A proline in a loop of the target, a TNase-like domain-containing protein, offered its ring as a small nonpolar knob around which a nanobody could gather several side chains. All structures and binding effects described here came from a prediction model, so they are plausible estimates rather than measurements.

Target: MYQYQATVERVVDGDTIYVTVDLGFFLTSMMKLRLRGVDTPEIRGKERPEGLKAKAFVQEKLPLGKKIVINSYKIGKYGRYIADVFFHESSENWQEILKDGINLSQLLLEKGLAEPYPVD

Starting nanobody: ELQLVESGGGLVQAGGSLTVSCAASGFTFDDYVDHWSRQAPGKERELVATIYVDGSTKYADTVKGRFTISRDNAKNTLYLQMNSLKPEDTAMYYCARYLLLRSLVFYWGQGTQVTVSG

Predicted structure:
């Protein structure tokens, strides 16, 4: 498990985002992240209304260009990195996000916008 | 310390009913999202039913109308009432508890076997 600063590039749906990760040493990498522990409704088909609600909520919390902190775990089944995403409502300071940041997966569960994802 | 222990599994005939229970101990926080999941041999674990902090519930399509999740906070116990059981409901049933803390911590029980014959 590793912690990184990242910048929001694109919200794909309620549990999937693209970010640019700061790797240190003046290196960055664009990564597709899957939120740990949650499953949001699909944005296509029958679940679309609920999927769009979850996506819109995440877009509101994570506007393009926002600085966040991630805890990276492992590459998932679909070539996505499984991660916790931490953000702060009013700060982009790394130390404040680490100390007082909101876990996005926790917030989605609290708001009923995601189901638990059955993992080991 | 913090534990979830399932009980009440067993052998039941198709069409029958069974209630499984999950005893929670050592938890002192108030806000949980709890669920039941199941795993049949050779299959991935699947979410069956969820109960949220506000008491609202959600069910997998395969069990809607047949299964009911409930929670008794006074007894620290989570329940799954299973009616109209089918052979395809045969699985190990696990309860899980998500603590809505910043670190998003979750706990699993060890499971209770439900076997539906006929």
């Amino acid at each position: 498990m590793y912690q990184y600063q990242a910048t929001v590039e694109r919200v794909v749906d309620g549990d999937t985002i693209y970010v640019t990760v700061d790797l240190g040493f003046f290196l960055t990498s664009m990564m597709k992240l899957r939120l740990r522990g949650v499953d949001t409704p699909e944005i296509r088909g029958k679940e679309r209304p609920e999927g769009l609600k979850a996506k819109a909520f995440v877009q509101e919390k994570l506007p393009l260009g926002k600085k966040i902190v991630i805890n990276s775990y492992k590459i998932g089944k679909y070539g996505r990195y499984i991660a916790d995403v931490f953000f702060h409502e009013s700060s982009e300071n790394w130390q404040e996000i680490l100390k007082d940041g909101i876990n996005l997966s926790q917030l989605l569960l609290e708001k009923g916008l995601a189901e638990p994802y059955p993992v080991d | 310390e913090l534990q979830l222990v399932e009980s009440g599994g067993g052998l039941v005939q198709a069409g029958g009913s069974l209630t499984v229970s999950c005893a929670a101990s050592g938890f002192t926080f108030d806000d949980y999202v709890d669920h039941w999941s199941r795993q049949a041999p050779g299959k991935e674990r699947e979410l069956v039913a969820t109960i949220y902090v506000d008491g609202s519930t959600k069910y997998a399509d395969t069990v809607k109308g047949r299964f009911t999740i409930s929670r008794d906070n006074a007894k620290n116990t989570l329940y799954l009432q299973m009616n109209s059981l089918k052979p395809e409901d045969t699985a190990m049933y696990y309860c899980a508890r998500y603590l809505l803390l910043r670190s998003l911590v979750f706990y699993w029980g060890q499971g209770t076997q439900v076997t539906v014959s006929g």

Residues are numbered sequentially along each chain, not by an antibody scheme. The proline, target P116, lay against binder H35, T50 and Y98, while the binder's CDR3 loop also reached the target helix bearing Q106, L109 and E110. Each mutant was compared with its parent, the best design up to that point.

## Mutant 1: D31→N

Binder D31, in CDR1, had no lasting contact with the target. The D31→N mutant was predicted to perform better and became the parent. N31 formed a hydrogen bond to target E110, although binder Y98 left target L109. Removing a negative charge near the glutamate may have mattered more than the new bond.

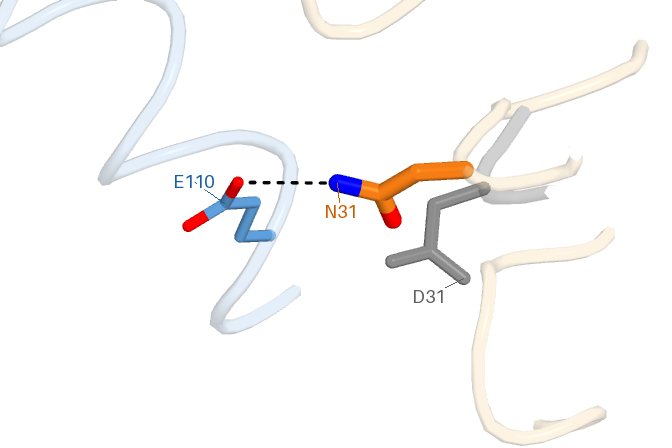
D31→N beside target E110, with the old side chain gray, the new one orange and target residues blue. Each close-up shows one of several predicted models, with close polar atoms joined by dashes; a bond that most other predictions lack is treated as absent in the text.

## Mutant 2: F106→D

Binder F106, in CDR3, rested against target V119. The sequence containing F106→D was predicted to bind more tightly, and the mutation was kept. Aspartate still touched V119 and added a hydrogen bond to its backbone, which a phenyl ring cannot make. That bond probably helped, as may new packing of binder Y98 on target Y117 and binder L104 on target L109.

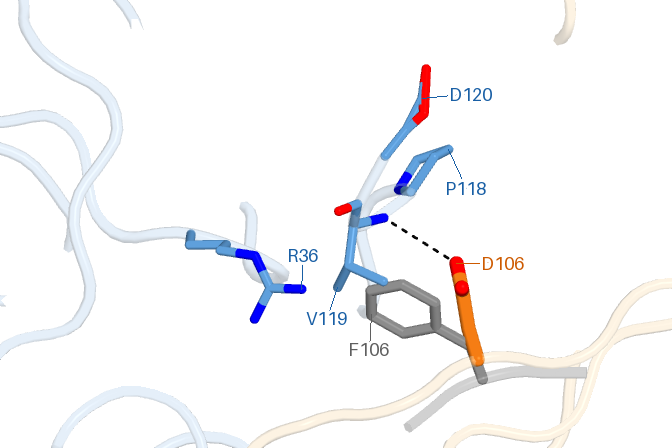
F106→D with target R36, P118, V119 and D120.

## Mutant 3: L104→K

Binder L104, in CDR3, lay against target S105, Q106 and L109. Comparing L104→K with the parent gave a large predicted advantage to the parent. The mutant could not be placed reliably on the target, so its contacts were unknown. A long, charged side chain may have been costly to bury beside L109.

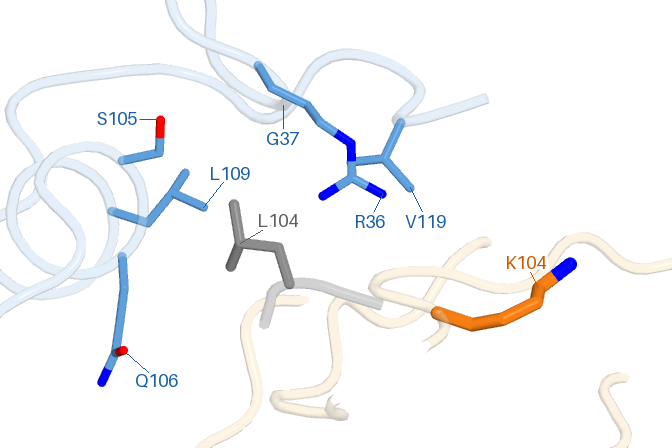
L104→K laid onto the parent's pose, near target S105, Q106 and L109.

## Mutant 4: L100→Q

In CDR3, binder L100 touched target L109 and E110, and its backbone bonded to target Q106. According to the model, L100→Q greatly decreased binding. Glutamine merely leaned on Q106, and the bond from binder N31 to E110 disappeared. Gains elsewhere, including a bond from binder S103 to target D84, did not compensate. A polar amide was probably a poor cover for the nonpolar L109.

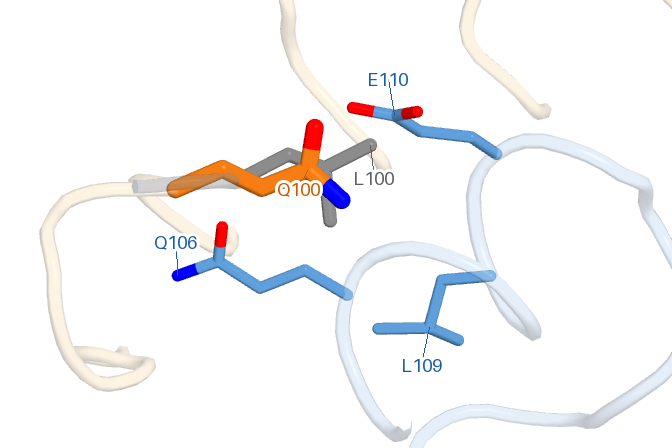
L100→Q with target Q106, L109 and E110.

## Mutant 5: L104→G

L104→G removed the binder side chain that met target S105, Q106 and L109. It was a likely improvement and joined N31 and D106 in the parent. The glycine backbone formed a hydrogen bond to target R36. Binder Y98 gave up target Y117, settled against G37 and L109, and bonded to Q106, while binder L100 lost its own bond to Q106. The extra room or flexibility may have let CDR3 seat itself better.

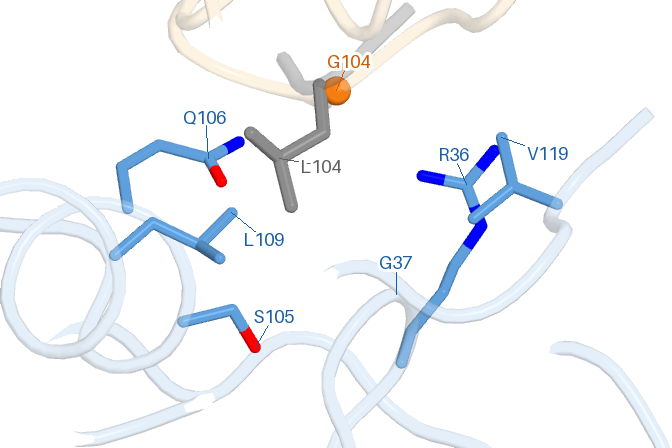
L104→G with target R36, G37, S105, Q106, L109 and V119.

## Mutant 6: L101→K

Binder L101, in CDR3, held target Q106 through a backbone hydrogen bond. In the prediction, the L101→K mutant performed on par with the parent, and it was not adopted. Lysine preserved the bond, presumably because a main-chain contact could tolerate another flexible side chain.

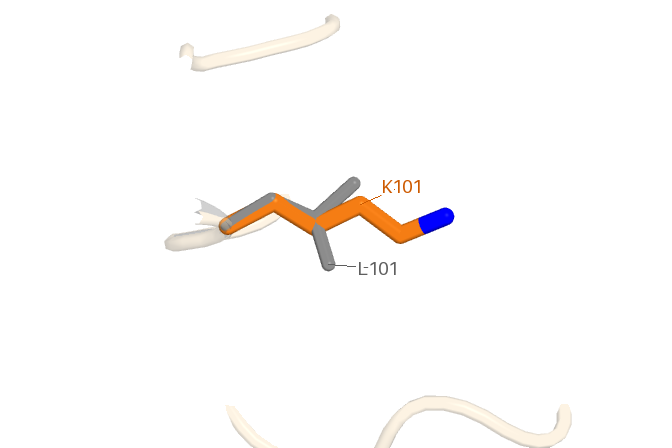
L101→K, with no target residue near enough to be drawn.

## Mutant 7: N31→S

In this parent, binder N31 only grazed target E110. With N31→S, the computed tightness of binding was about unchanged, so asparagine stayed. Serine made no persistent contact, while binder Y52 gained packing on target A114 and binder Y98 lost it on target V119. The tie suggested that being uncharged counted for more here than bonding to E110.

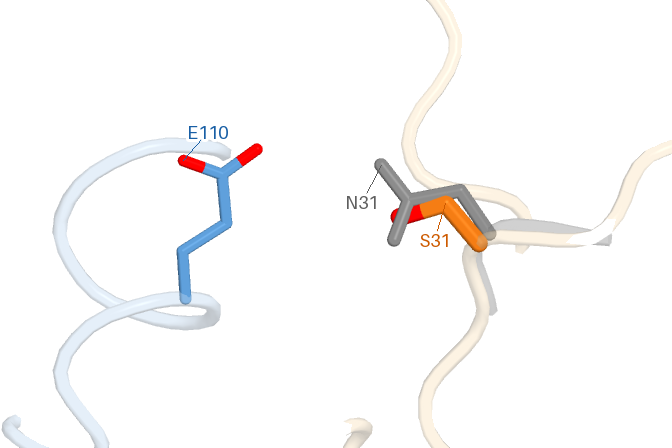
N31→S beside target E110.

## Mutant 8: L101→H

L101→H put a ring on the binder residue whose backbone bonded to target Q106. The predicted advantage went to the parent. Histidine hardly reached Q106, which lost its bond to binder Y98 and gained one to binder L100. Binder S103 also lost its bond to target D84. Unlike flexible lysine, the ring may have disturbed the shape of the loop.

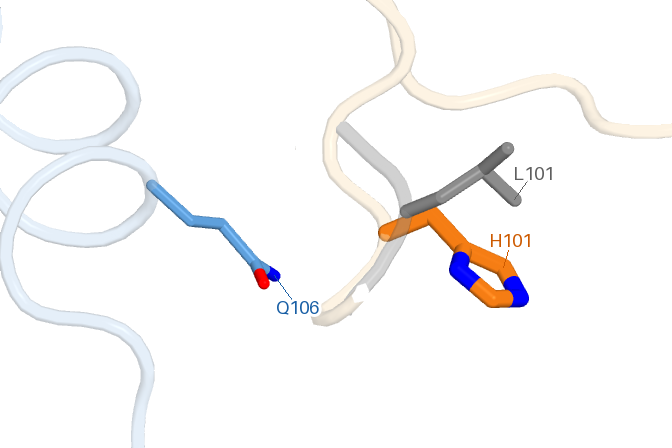
L101→H beside target Q106.

## Mutant 9: K58→S

Binder K58, in CDR2, donated a hydrogen bond to the backbone of target G112. The model indicated that K58→S sharply reduced binding, and it gave no dependable arrangement of the complex. Serine was probably too short to reach the carbonyl that lysine had engaged.

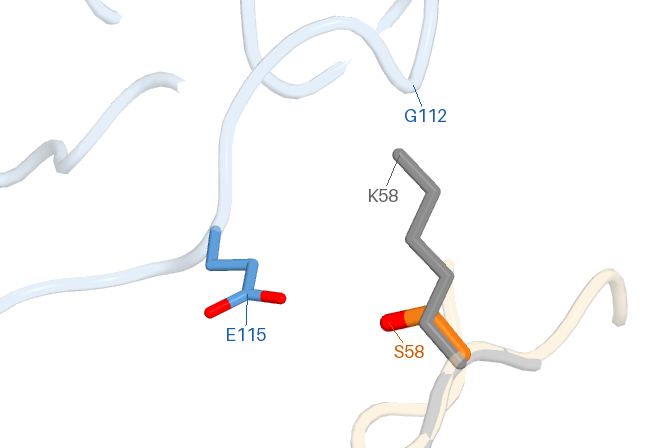
K58→S with target G112 and E115.

## Mutant 10: H35→W

Binder H35, in CDR1, sat against target P116. H35→W was likely a setback. Tryptophan still touched the proline, but binder Y98 parted from target V119, and binder S103 lost its bond to target D84. The larger ring may have nudged CDR3 out of position.

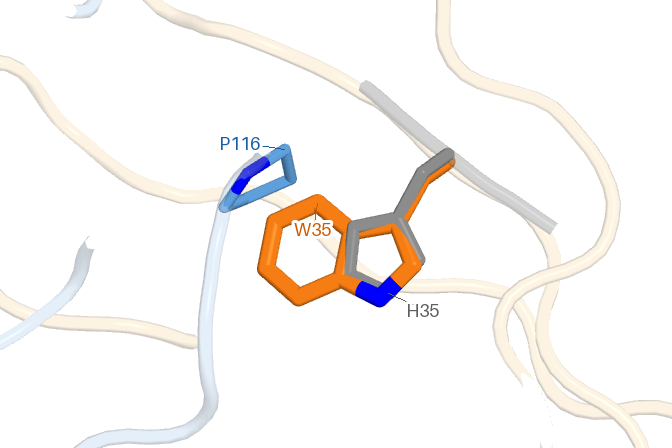
H35→W beside target P116.

## Mutant 11: Y98→H

Binder Y98, in CDR3, spanned target G37, Q106, L109, P116 and V119, with a hydrogen bond to Q106. The Y98→H mutant was predicted to perform worse than the parent. Histidine retained only that bond and the contact with L109, and nearby contacts shifted, with binder V33 moving from P116 to L109. The smaller ring apparently could not bridge the target's helix and loops.

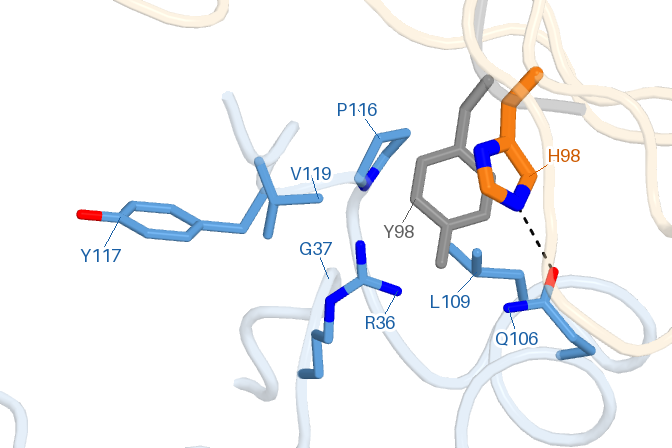
Y98→H among target G37, Q106, L109, P116 and V119.

## Mutant 12: K58→D

K58→D reversed the charge of the binder residue that bonded to target G112. This sequence was expected to bind far more loosely, and no trustworthy complex emerged. Aspartate is short, like serine, and cannot ordinarily donate a hydrogen bond to a carbonyl. Repulsion from nearby target E115 may have added to the cost.

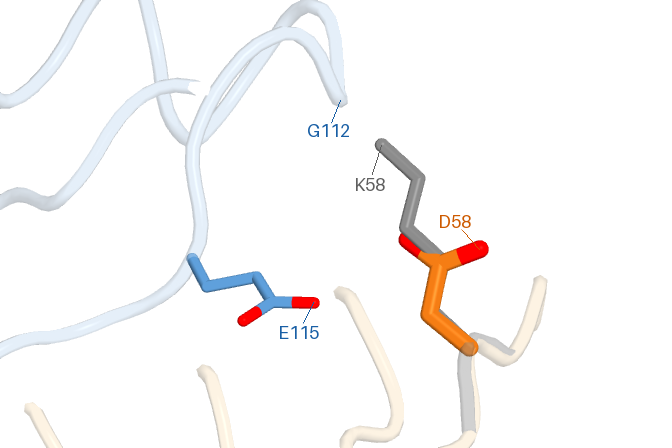
K58→D laid onto the parent's pose, with target G112 and E115.

## Mutant 13: T50→F

Binder T50, in CDR2, nestled against target P116. Between T50→F and the parent, the prediction heavily favored the parent. The mutant's position on the target was uncertain, leaving no contacts to interpret. A phenyl ring probably overfilled the space beside the proline.

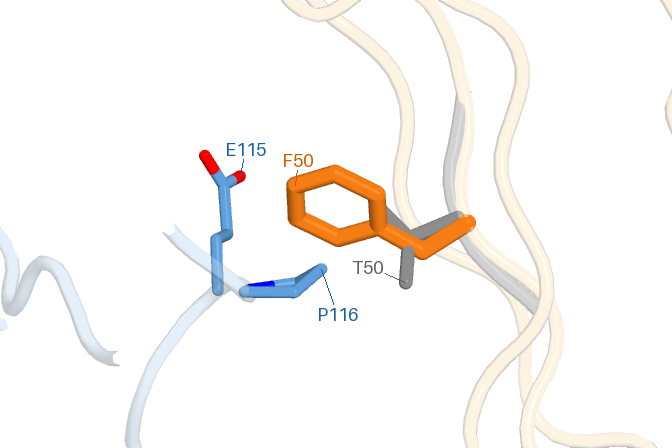
T50→F laid onto the parent's pose, with target E115 and P116.

## Mutant 14: L100→G

Binder L100 now covered target Q106 and L109. As modelled, L100→G weakened binding greatly, and the nanobody found no well-defined seat. Glycine presumably left the helix uncovered and may also have loosened CDR3.

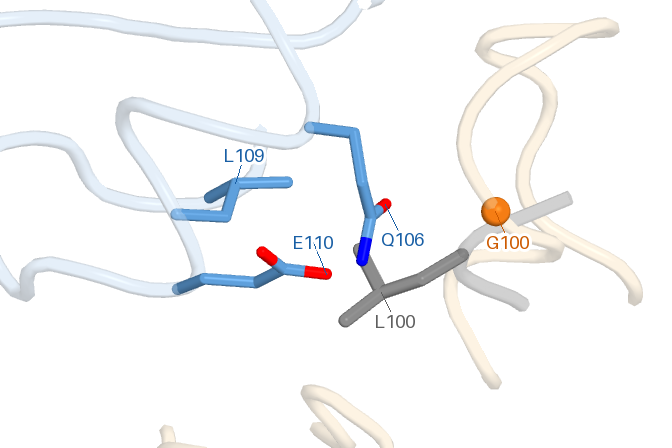
L100→G with target Q106, L109 and E110.

## Mutant 15: L100→Q with G104

L100→Q again replaced the binder leucine lying on target Q106 and L109, this time in the parent carrying G104. It was likely a major setback. No reliable complex was obtained, but the similar outcome in both backgrounds suggested that length could not substitute for nonpolar character.

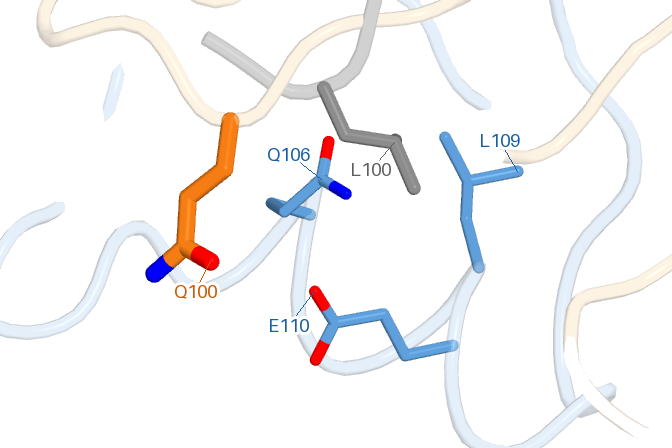
L100→Q near target Q106, L109 and E110.

## Mutant 16: R102→P

Binder R102, in CDR3, lay on target F86 and formed hydrogen bonds to the backbones of target I97, L98 and G101, while its own backbone bonded to target N103. The R102→P mutant fared far worse than the parent in the prediction. Of these contacts only the N103 bond survived, and binder S103 let go of target D84. Arginine's positive tip suits the carbonyls exposed at a helix end, and proline probably removed that anchor.

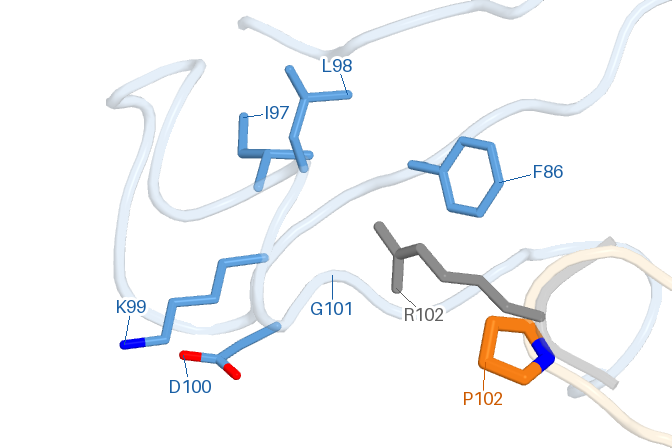
R102→P with target F86 and I97 through G101.

## Mutant 17: L100→E

L100→E introduced an acid where the binder leucine met target Q106 and L109. The sequence was computed to bind much more loosely, with no clear placement on the target. A carboxylate would probably cover L109 poorly and be repelled by target E110.

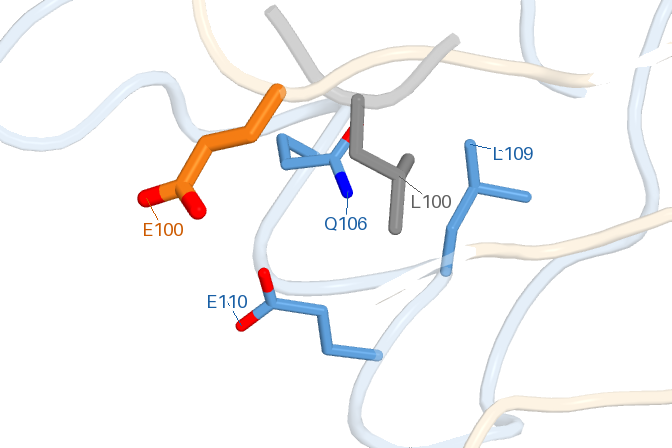
L100→E with target Q106, L109 and E110.

## The resulting design

The best design carried D31→N, F106→D and L104→G. It was predicted to bind far better than the start, with a confidently modelled interface.

Final nanobody: ELQLVESGGGLVQAGGSLTVSCAASGFTFDNYVDHWSRQAPGKERELVATIYVDGSTKYADTVKGRFTISRDNAKNTLYLQMNSLKPEDTAMYYCARYLLLRSGVDYWGQGTQVTVSG

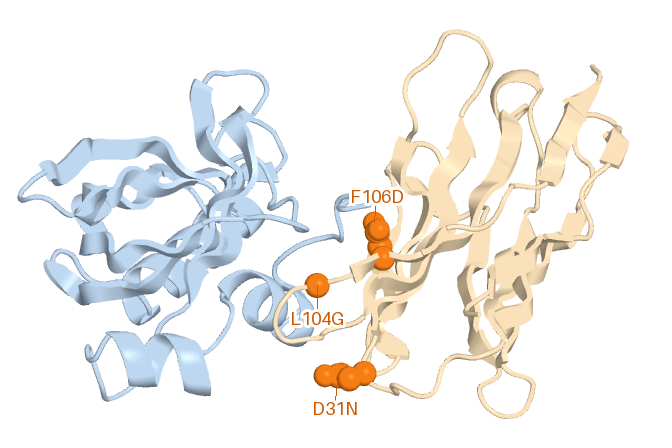
The final complex, with the target pale blue, the binder pale orange and side chains that differ from the start as orange spheres.

The predictions favored a binder anchored by a broad aromatic ring at 98, a nonpolar leucine at 100 over target L109, and the long, basic R102 and K58 reaching target backbone carbonyls. Around target P116, they preferred the modest binder residues H35 and T50 to large aromatics. They also favored a neutral polar residue at binder position 31, glycine at 104 and aspartate at 106, even though that aspartate lay near the like charge of target D120. Binder position 101 accepted leucine or lysine, but histidine did less well. The changes most strongly disfavored in the binder were lysine at 104, a short side chain at 58, phenylalanine at 50, proline at 102, and glycine or a polar side chain at 100.